The target is a pyridoxamine 5'-phosphate oxidase N-terminal domain-containing protein from Spirochaetota.

Target sequence: MQDGKEKVREIVKSAGYCHMATCVEGQPRVRPMKFVITEDFKFWCTTVNISGKVKELTDNARVELCWVDKQGTHLRVEGIADMSGGVEKKRKLLELHPGAKGLFSDENDPKLVHVEVIPTNVRWKDHSFGEYNIVPVE

Starting minibinder: NIDLSGMTDEEQIKKLFDLALEALENGDEREAADIFDEMYEVASNSKDSDYYLELFQDAKSYVDD

Backbone model:
Amino acid sequence: MQDGKEKVREIVKSAGYCHMATCVEGQPRVRPMKFVITEDFKFWCTTVNISGKVKELTDNARVELCWVDKQGTHLRVEGIADMSGGVEKKRKLLELHPGAKGLFSDENDPKLVHVEVIPTNVRWKDHSFGEYNIVPVE
Amino acid sequence: NIDLSGMTDEEQIKKLFDLALEALENGDEREAADIFDEMYEVASNSKDSDYYLELFQDAKSYVDD
């Protein structure tokens, strides 16, 4: 259990950006996003309040995240997005996420949106043939 | 026409990002694009350009739909 989550942390650190998929009335949308993983195994990023992603995630919180590294390892995370985080979560986000830290002045910035993806299915695979490695969540 | 004189690279990038978001909020996509182009130029010319170019990519990811 802890070993699987540590592997996930390693893949995310190594791959950097992921592609986050959303679904709007049956239409998939995908864009690059930078996530950090919290101590309690949640996936955090930011967006801005005026982004179309805010409405998309409000209308349908289901997402999938995909990282691919240079060795051909890929990580897939299905999850539920929650943008209700307040000032305390925003402050922690600025401490954990260099991109957010470098662009927003502080946790009270009204344009700053905290995005938490709560994982519901986590699986990864390297270049080897075979089945996905399933990482238990909850 | 944005006056960035006397600012550090960090101050310039944060200022430009705020202005780009304000332009987007007002529906001025052309102005926002011009401001993002200036952010890229500042990031590219920085002594710490690797850091600021990654920060520029983060800024784009925040506004991308």

All structures and binding effects here are computed, and only experiments could confirm them.

The first design makes the replacement L55M in the binder's third helix, which is predicted to be advantageous. Leucine lies against the target's G99, G102 and L103, whereas methionine keeps only L103. In the first helix, binder K14 shifts from target G102 to F104, and binder D18 is no longer close to the like-charged target D109. The flexible methionine may let the helices settle more comfortably, though its own contacts do not explain the gain. This design becomes the current lead.

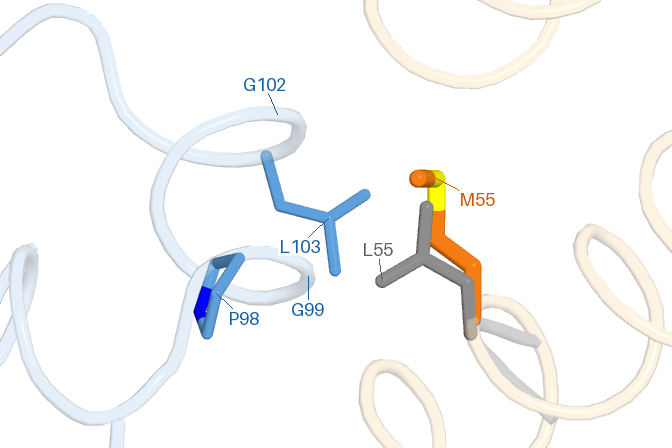
L55M beside target G99, G102 and L103, with the old side chain in gray, the new one in orange and target residues in blue. Dashes in these pictures mark polar contacts in a single prediction; some don't hold up in repeat predictions, and the text doesn't count them.

Combining F17L with D65F is predicted to be damaging. In the binder's first helix, the phenylalanine at 17 reaches target L103 and F104, while leucine reaches only L103. At the binder's C-terminus, the new phenylalanine lies against target R29, G52 and E56 but gives up the aspartate's hydrogen bond to the G52 backbone. Either loss could be responsible, and neither replacement is kept.

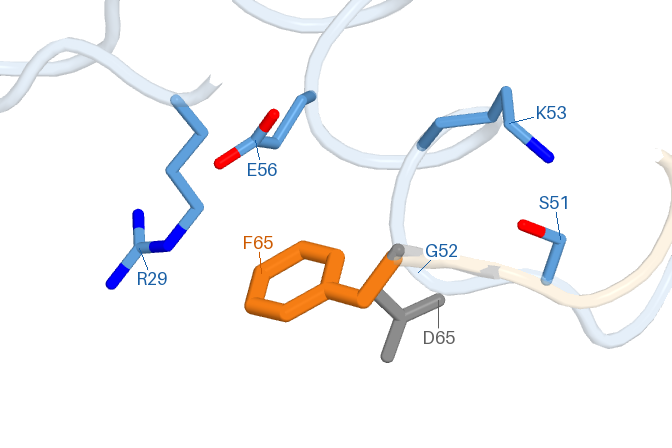
D65F with target R29, G52 and E56.

S61T together with D64S is predicted to be advantageous. Threonine adds a methyl group near the end of the binder's third helix and meets target Y17, P32 and M33, a largely nonpolar patch that serine leaves unused. In the tail that follows, the new serine touches target R31. Both positions keep their backbone hydrogen bonds to target K53. Better filling of the patch is a plausible cause, but the pair does not separate the two effects. Both replacements enter the current lead.

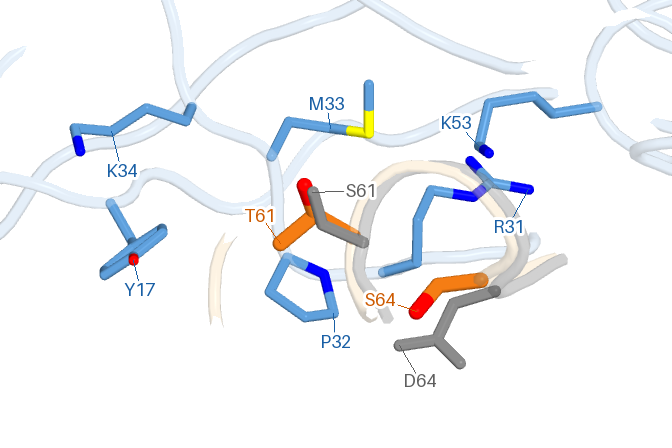
S61T and D64S with target Y17, R31, P32, M33 and K53.

The replacement E54L, in the third helix, is predicted to be damaging. The binder's glutamate forms a salt bridge with target K34, while leucine only grazes target Y17. A greasy side chain with little to bury itself against is probably a poor neighbour for the charged lysine. The current lead keeps E54.

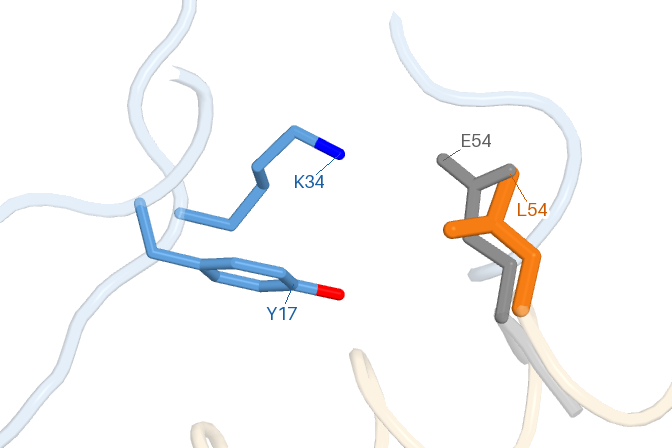
E54L near target Y17 and K34.

At the same position, E54T is predicted to be tolerated, with no clear change. Threonine also loses the salt bridge to target K34 and makes only marginal contact with target Y17. The bridge therefore seems dispensable, and leucine's penalty more likely comes from placing a larger, wholly nonpolar group at this site. With nothing gained, E54 stays.

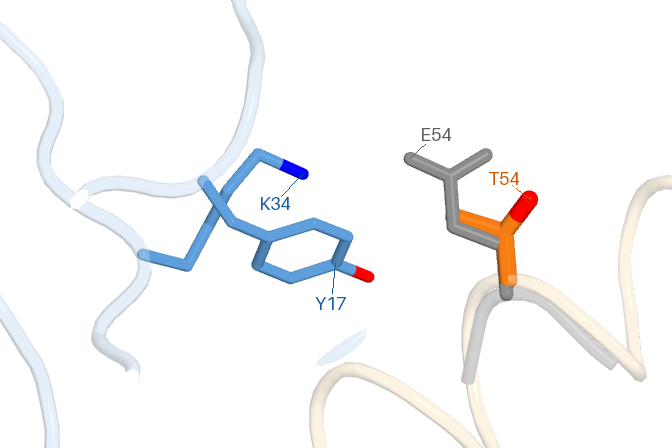
E54T near target Y17 and K34.

A design carrying L21A and D58S is predicted to be severely damaging. Binder L21, in the first helix, covers target V48, I50 and K111, and alanine retains only K111. Binder D58, in the third helix, hydrogen-bonds to target Y17 and H97 and pairs with target K34, whereas serine keeps only the bond to Y17. Hydrophobic cover and a polar network shrink at once, so the loss cannot be assigned to either. Both replacements are dropped.

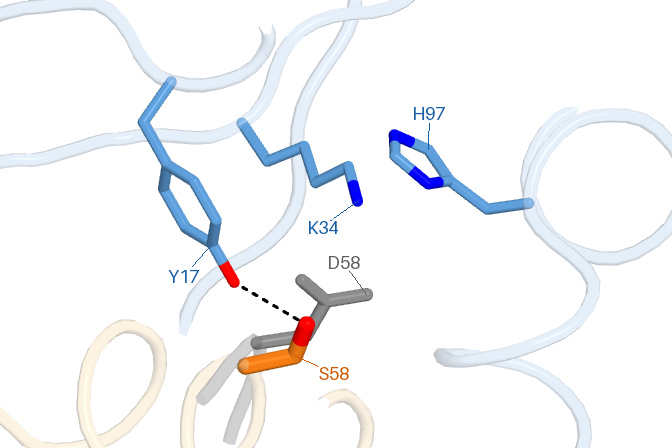
D58S with target Y17, K34 and H97.

Y62I, toward the end of the third helix, is predicted to be advantageous. The binder's tyrosine sits among target T46, T47, A100, L103 and F104. Isoleucine keeps all of these except L103, along with the backbone hydrogen bonds to target T47 and K53, though one to target V48 is lost. Meanwhile binder M55, D58 and A59 gain contact with target G102, G99 and L103, respectively. A compact aliphatic side chain may fit this pocket while letting the rest of the helix lie closer. I62 joins the current lead.

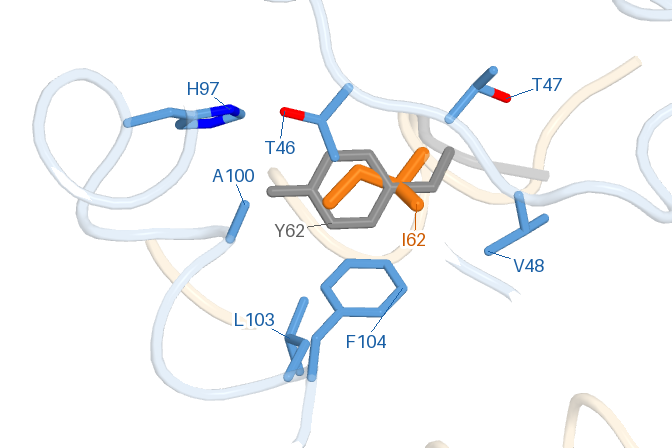
Y62I among target T46, T47, A100, L103 and F104.

For D65N, the prediction is that the replacement is tolerated and changes little. At the binder's C-terminus, asparagine still touches target G52 and keeps the backbone hydrogen bond to target R31, although the bond to the G52 backbone disappears. Neither that bond nor the side chain's charge appears essential. The current lead retains D65.

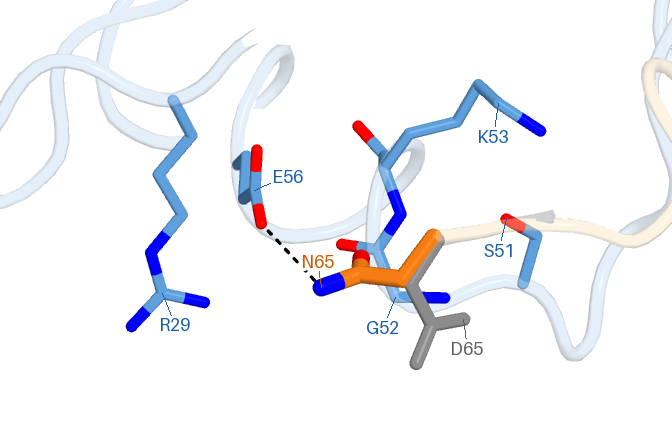
D65N beside target S51, G52 and K53.

Restoring the original aspartate with S64D is predicted to be neutral. Both residues bond to target S51 and K53 through the binder's backbone, which leaves the side chain little to do. This suggests that S61T supplied the earlier paired gain, though the comparison is now made with I62 present. S64 stays.

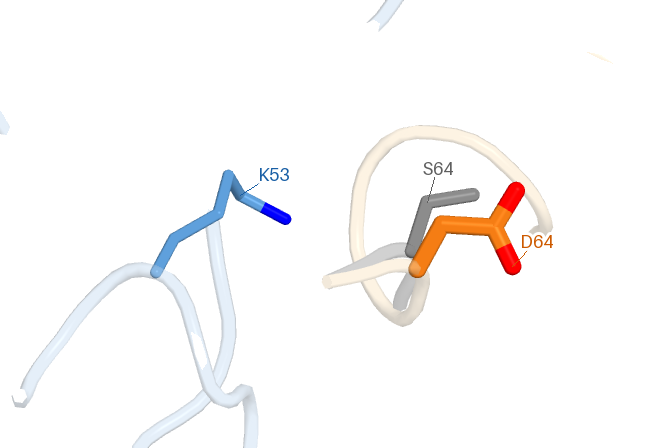
S64D next to target K53.

F17H is predicted to be strongly damaging. Histidine at this first-helix position still touches target L103 and adds a hydrogen bond to its backbone, but it loses target F104. The new bond evidently does not compensate. A smaller, polar ring is probably a poor substitute for phenylalanine against two hydrophobic side chains, and the current lead keeps F17.

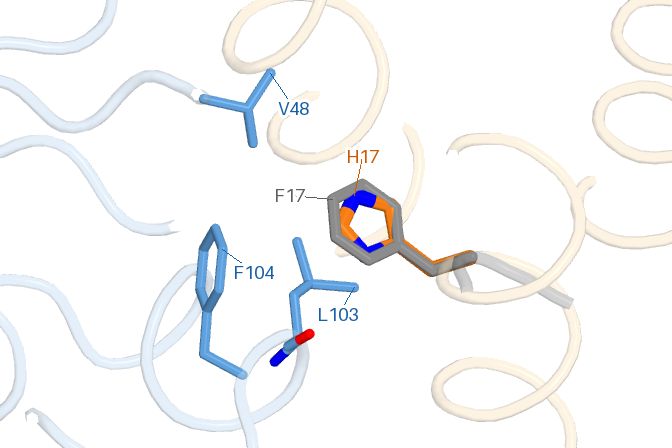
F17H with target V48, L103 and F104.

The replacement D58N is predicted to be damaging. Asparagine is nearly the same shape as the binder's aspartate and keeps the hydrogen bond to target H97 and the contact with target G99. It loses the bond to target Y17 and the salt bridge to target K34, and binder E54 loses its own bridge to K34. The carboxylate seems better able to hold this group of polar partners together, so D58 remains.

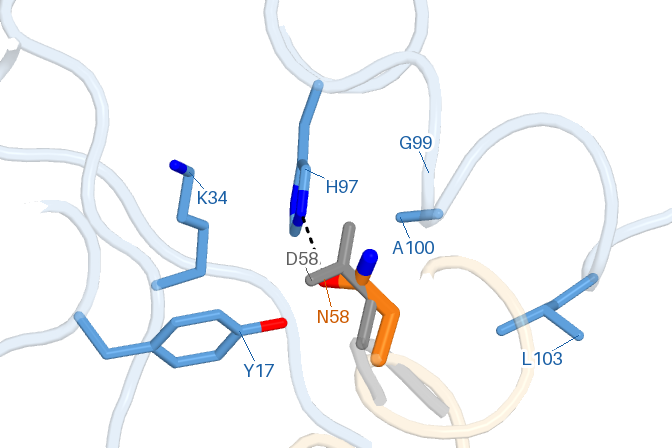
D58N with target Y17, K34, H97 and G99.

One helical turn earlier, E54Q is predicted to be tolerated, leaving the design about level with the current lead. Glutamine exchanges the salt bridge to target K34 for a hydrogen bond to target Y17, and binder D58 also loses its bridge to K34. Since both bridges can go without a clear cost, the penalty for D58N may owe more to the lost hydrogen bond from position 58 to Y17. Glutamine is not carried forward.

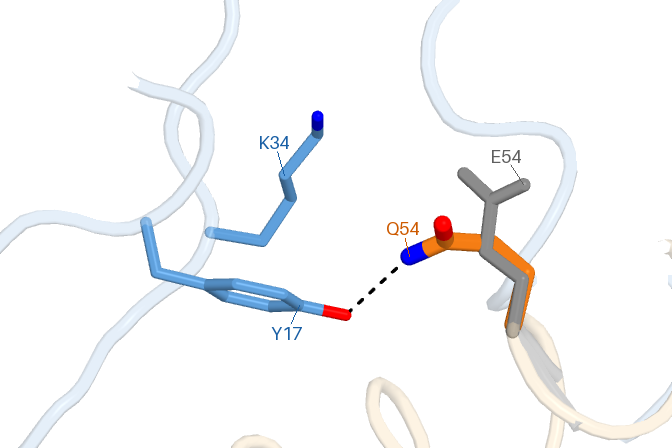
E54Q near target Y17 and K34.

With T61P, the predicted effect is highly damaging. Proline still touches target Y17, trades target P32 for M33 and keeps the backbone hydrogen bond to target K53, so its own contacts hardly account for the drop. Proline lacks the amide hydrogen that a helix needs, however, and probably distorts the binder's third helix. Binder E54 and D58 both lose their salt bridges to target K34, which would fit such a shift. T61 is retained.

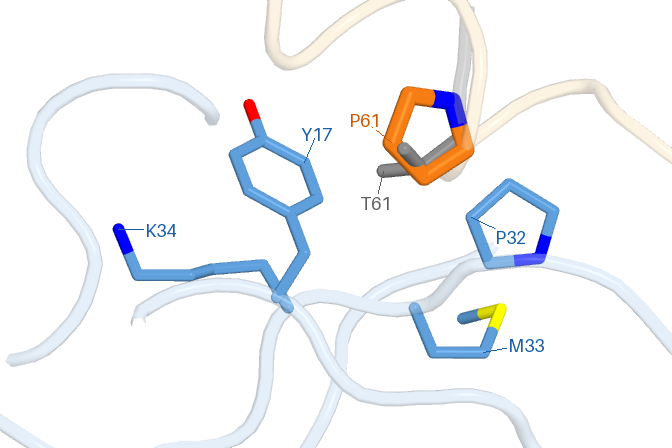
T61P against target Y17, P32, M33 and K34.

S64N is predicted to be tolerated, without benefit. The binder's backbone hydrogen bonds to target S51 and K53 persist, as they do with serine and aspartate. Any of these small polar residues seems adequate for this part of the tail, and the current lead is unchanged.

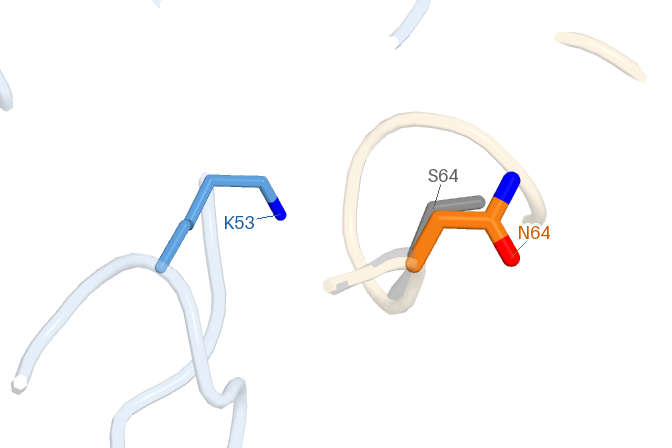
S64N next to target K53.

Together, E11Q and Q57M are predicted to make no real difference. Binder position 11, in the first helix, has no lasting contact with the target as either residue. Position 57, in the third helix, only brushes target Y17 whether it is glutamine or methionine. Both appear too peripheral to matter much, and neither replacement is adopted.

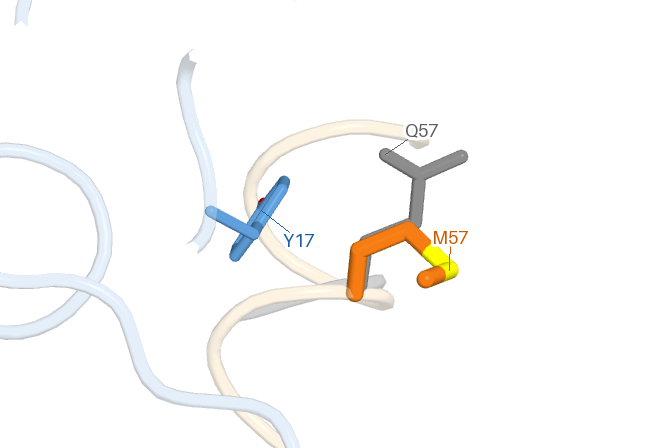
Q57M near target Y17.

I62D is predicted to be severely damaging. The binder's isoleucine occupies the pocket formed by target T46, T47, A100 and F104. With aspartate, the binder cannot be placed reliably on the target, so its new contacts are unknown. The likely cause is the cost of stripping water from a charged group to bury it in a largely nonpolar site that accepts both tyrosine and isoleucine. I62 stays.

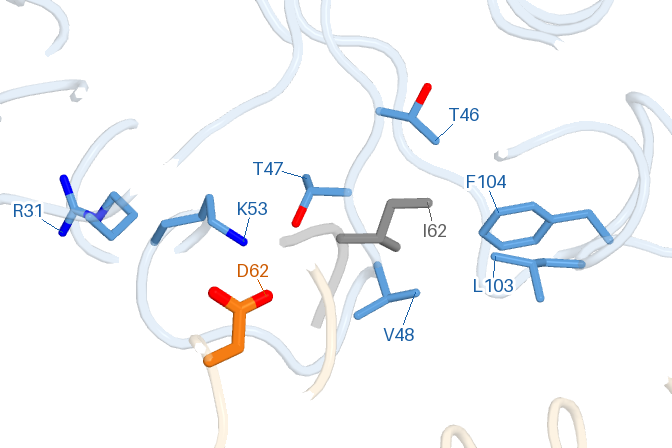
I62D, laid onto the earlier design's pose, with target T46, T47, V48 and F104.

Pairing Q12K with D65N is predicted to be tolerated, with about the same result as the current lead. Binder position 12, in the first helix, stays out of regular contact with the target. The terminal asparagine reproduces the aspartate's interactions with target R31 and G52, this time including the bond to the G52 backbone. This agrees with D65N alone, and the pair is not kept.

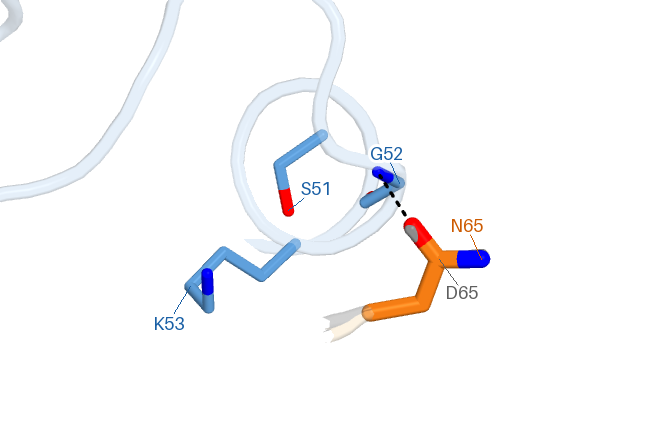
D65N beside target S51, G52 and K53.

The replacement T61V is predicted to be neutral. Valine has threonine's branched shape, with a methyl in place of the hydroxyl. It keeps target Y17 and P32 and adds M33, while the backbone hydrogen bond to target K53 drops out. The patch appears to need a small branched side chain more than it needs a hydroxyl. The current lead keeps threonine.

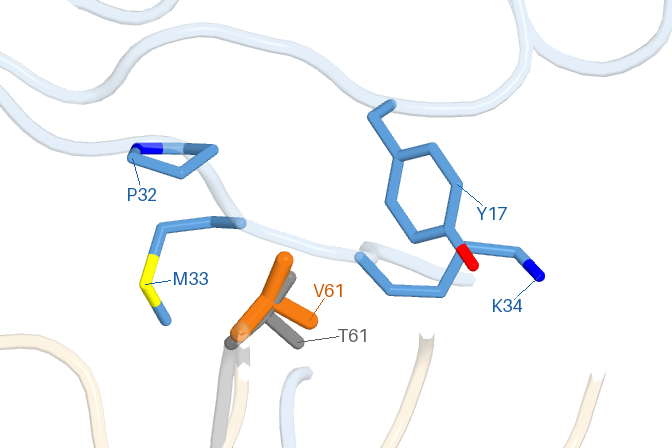
T61V against target Y17, P32 and M33.

F17V is predicted to be very damaging. Valine touches target L103 but falls short of F104, and nearby binder K14 loses contact with both. Leucine, histidine and valine at binder position 17 all give up F104, and all appear in poorer designs, although leucine comes with a second replacement. The reach and hydrophobic face of phenylalanine are probably what this site needs. F17 is retained.

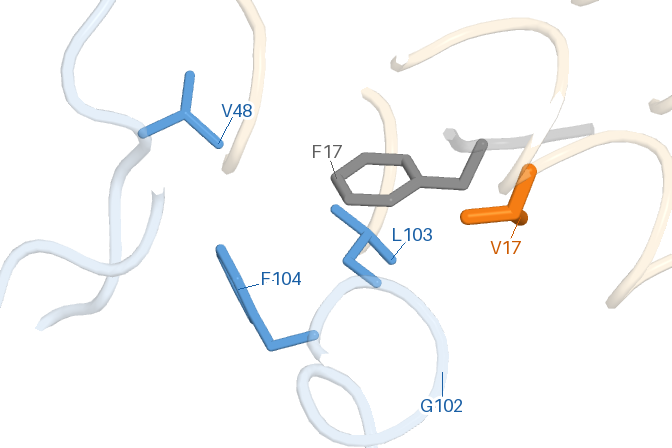
F17V with target V48, L103 and F104.

The best design overall carries L55M, S61T, Y62I and D64S. It is predicted to bind far better than the starting minibinder, and its interface is modelled with confidence.

Final sequence: NIDLSGMTDEEQIKKLFDLALEALENGDEREAADIFDEMYEVASNSKDSDYYLEMFQDAKTIVSD

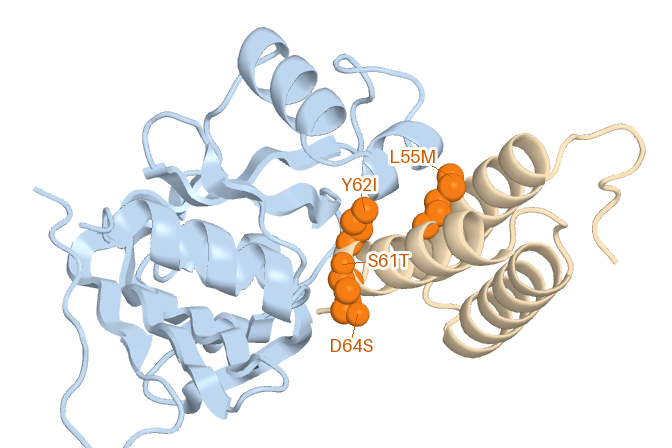
The final complex, with the target in pale blue, the binder in pale orange and side chains that differ from the start as orange spheres.

The predictions favor a binder that covers the target's hydrophobic surface around L103 and F104 from two helices. From the first helix, phenylalanine at 17 spans both residues. L21 covers target V48 and is worth keeping, although it is only tested alongside another replacement. From the third helix, isoleucine at 62 suits the pocket of target T46, T47, A100 and F104 better than tyrosine. Methionine is preferred to leucine at 55, beside target L103, and threonine or valine at 61 fits against target Y17 and P32.

Among the binder's polar positions, the predictions favor aspartate at 58, where it bonds to target Y17 and H97 and lies by K34. Position 54 accepts glutamate, glutamine or threonine. The tail holds the target's R31 and S51 to K53 largely through backbone hydrogen bonds, so serine, aspartate or asparagine serves at 64, and aspartate or asparagine at 65. The changes to avoid are a smaller or polar residue at 17, aspartate in the pocket at 62, proline at 61, loss of the carboxylate at 58 and leucine at 54.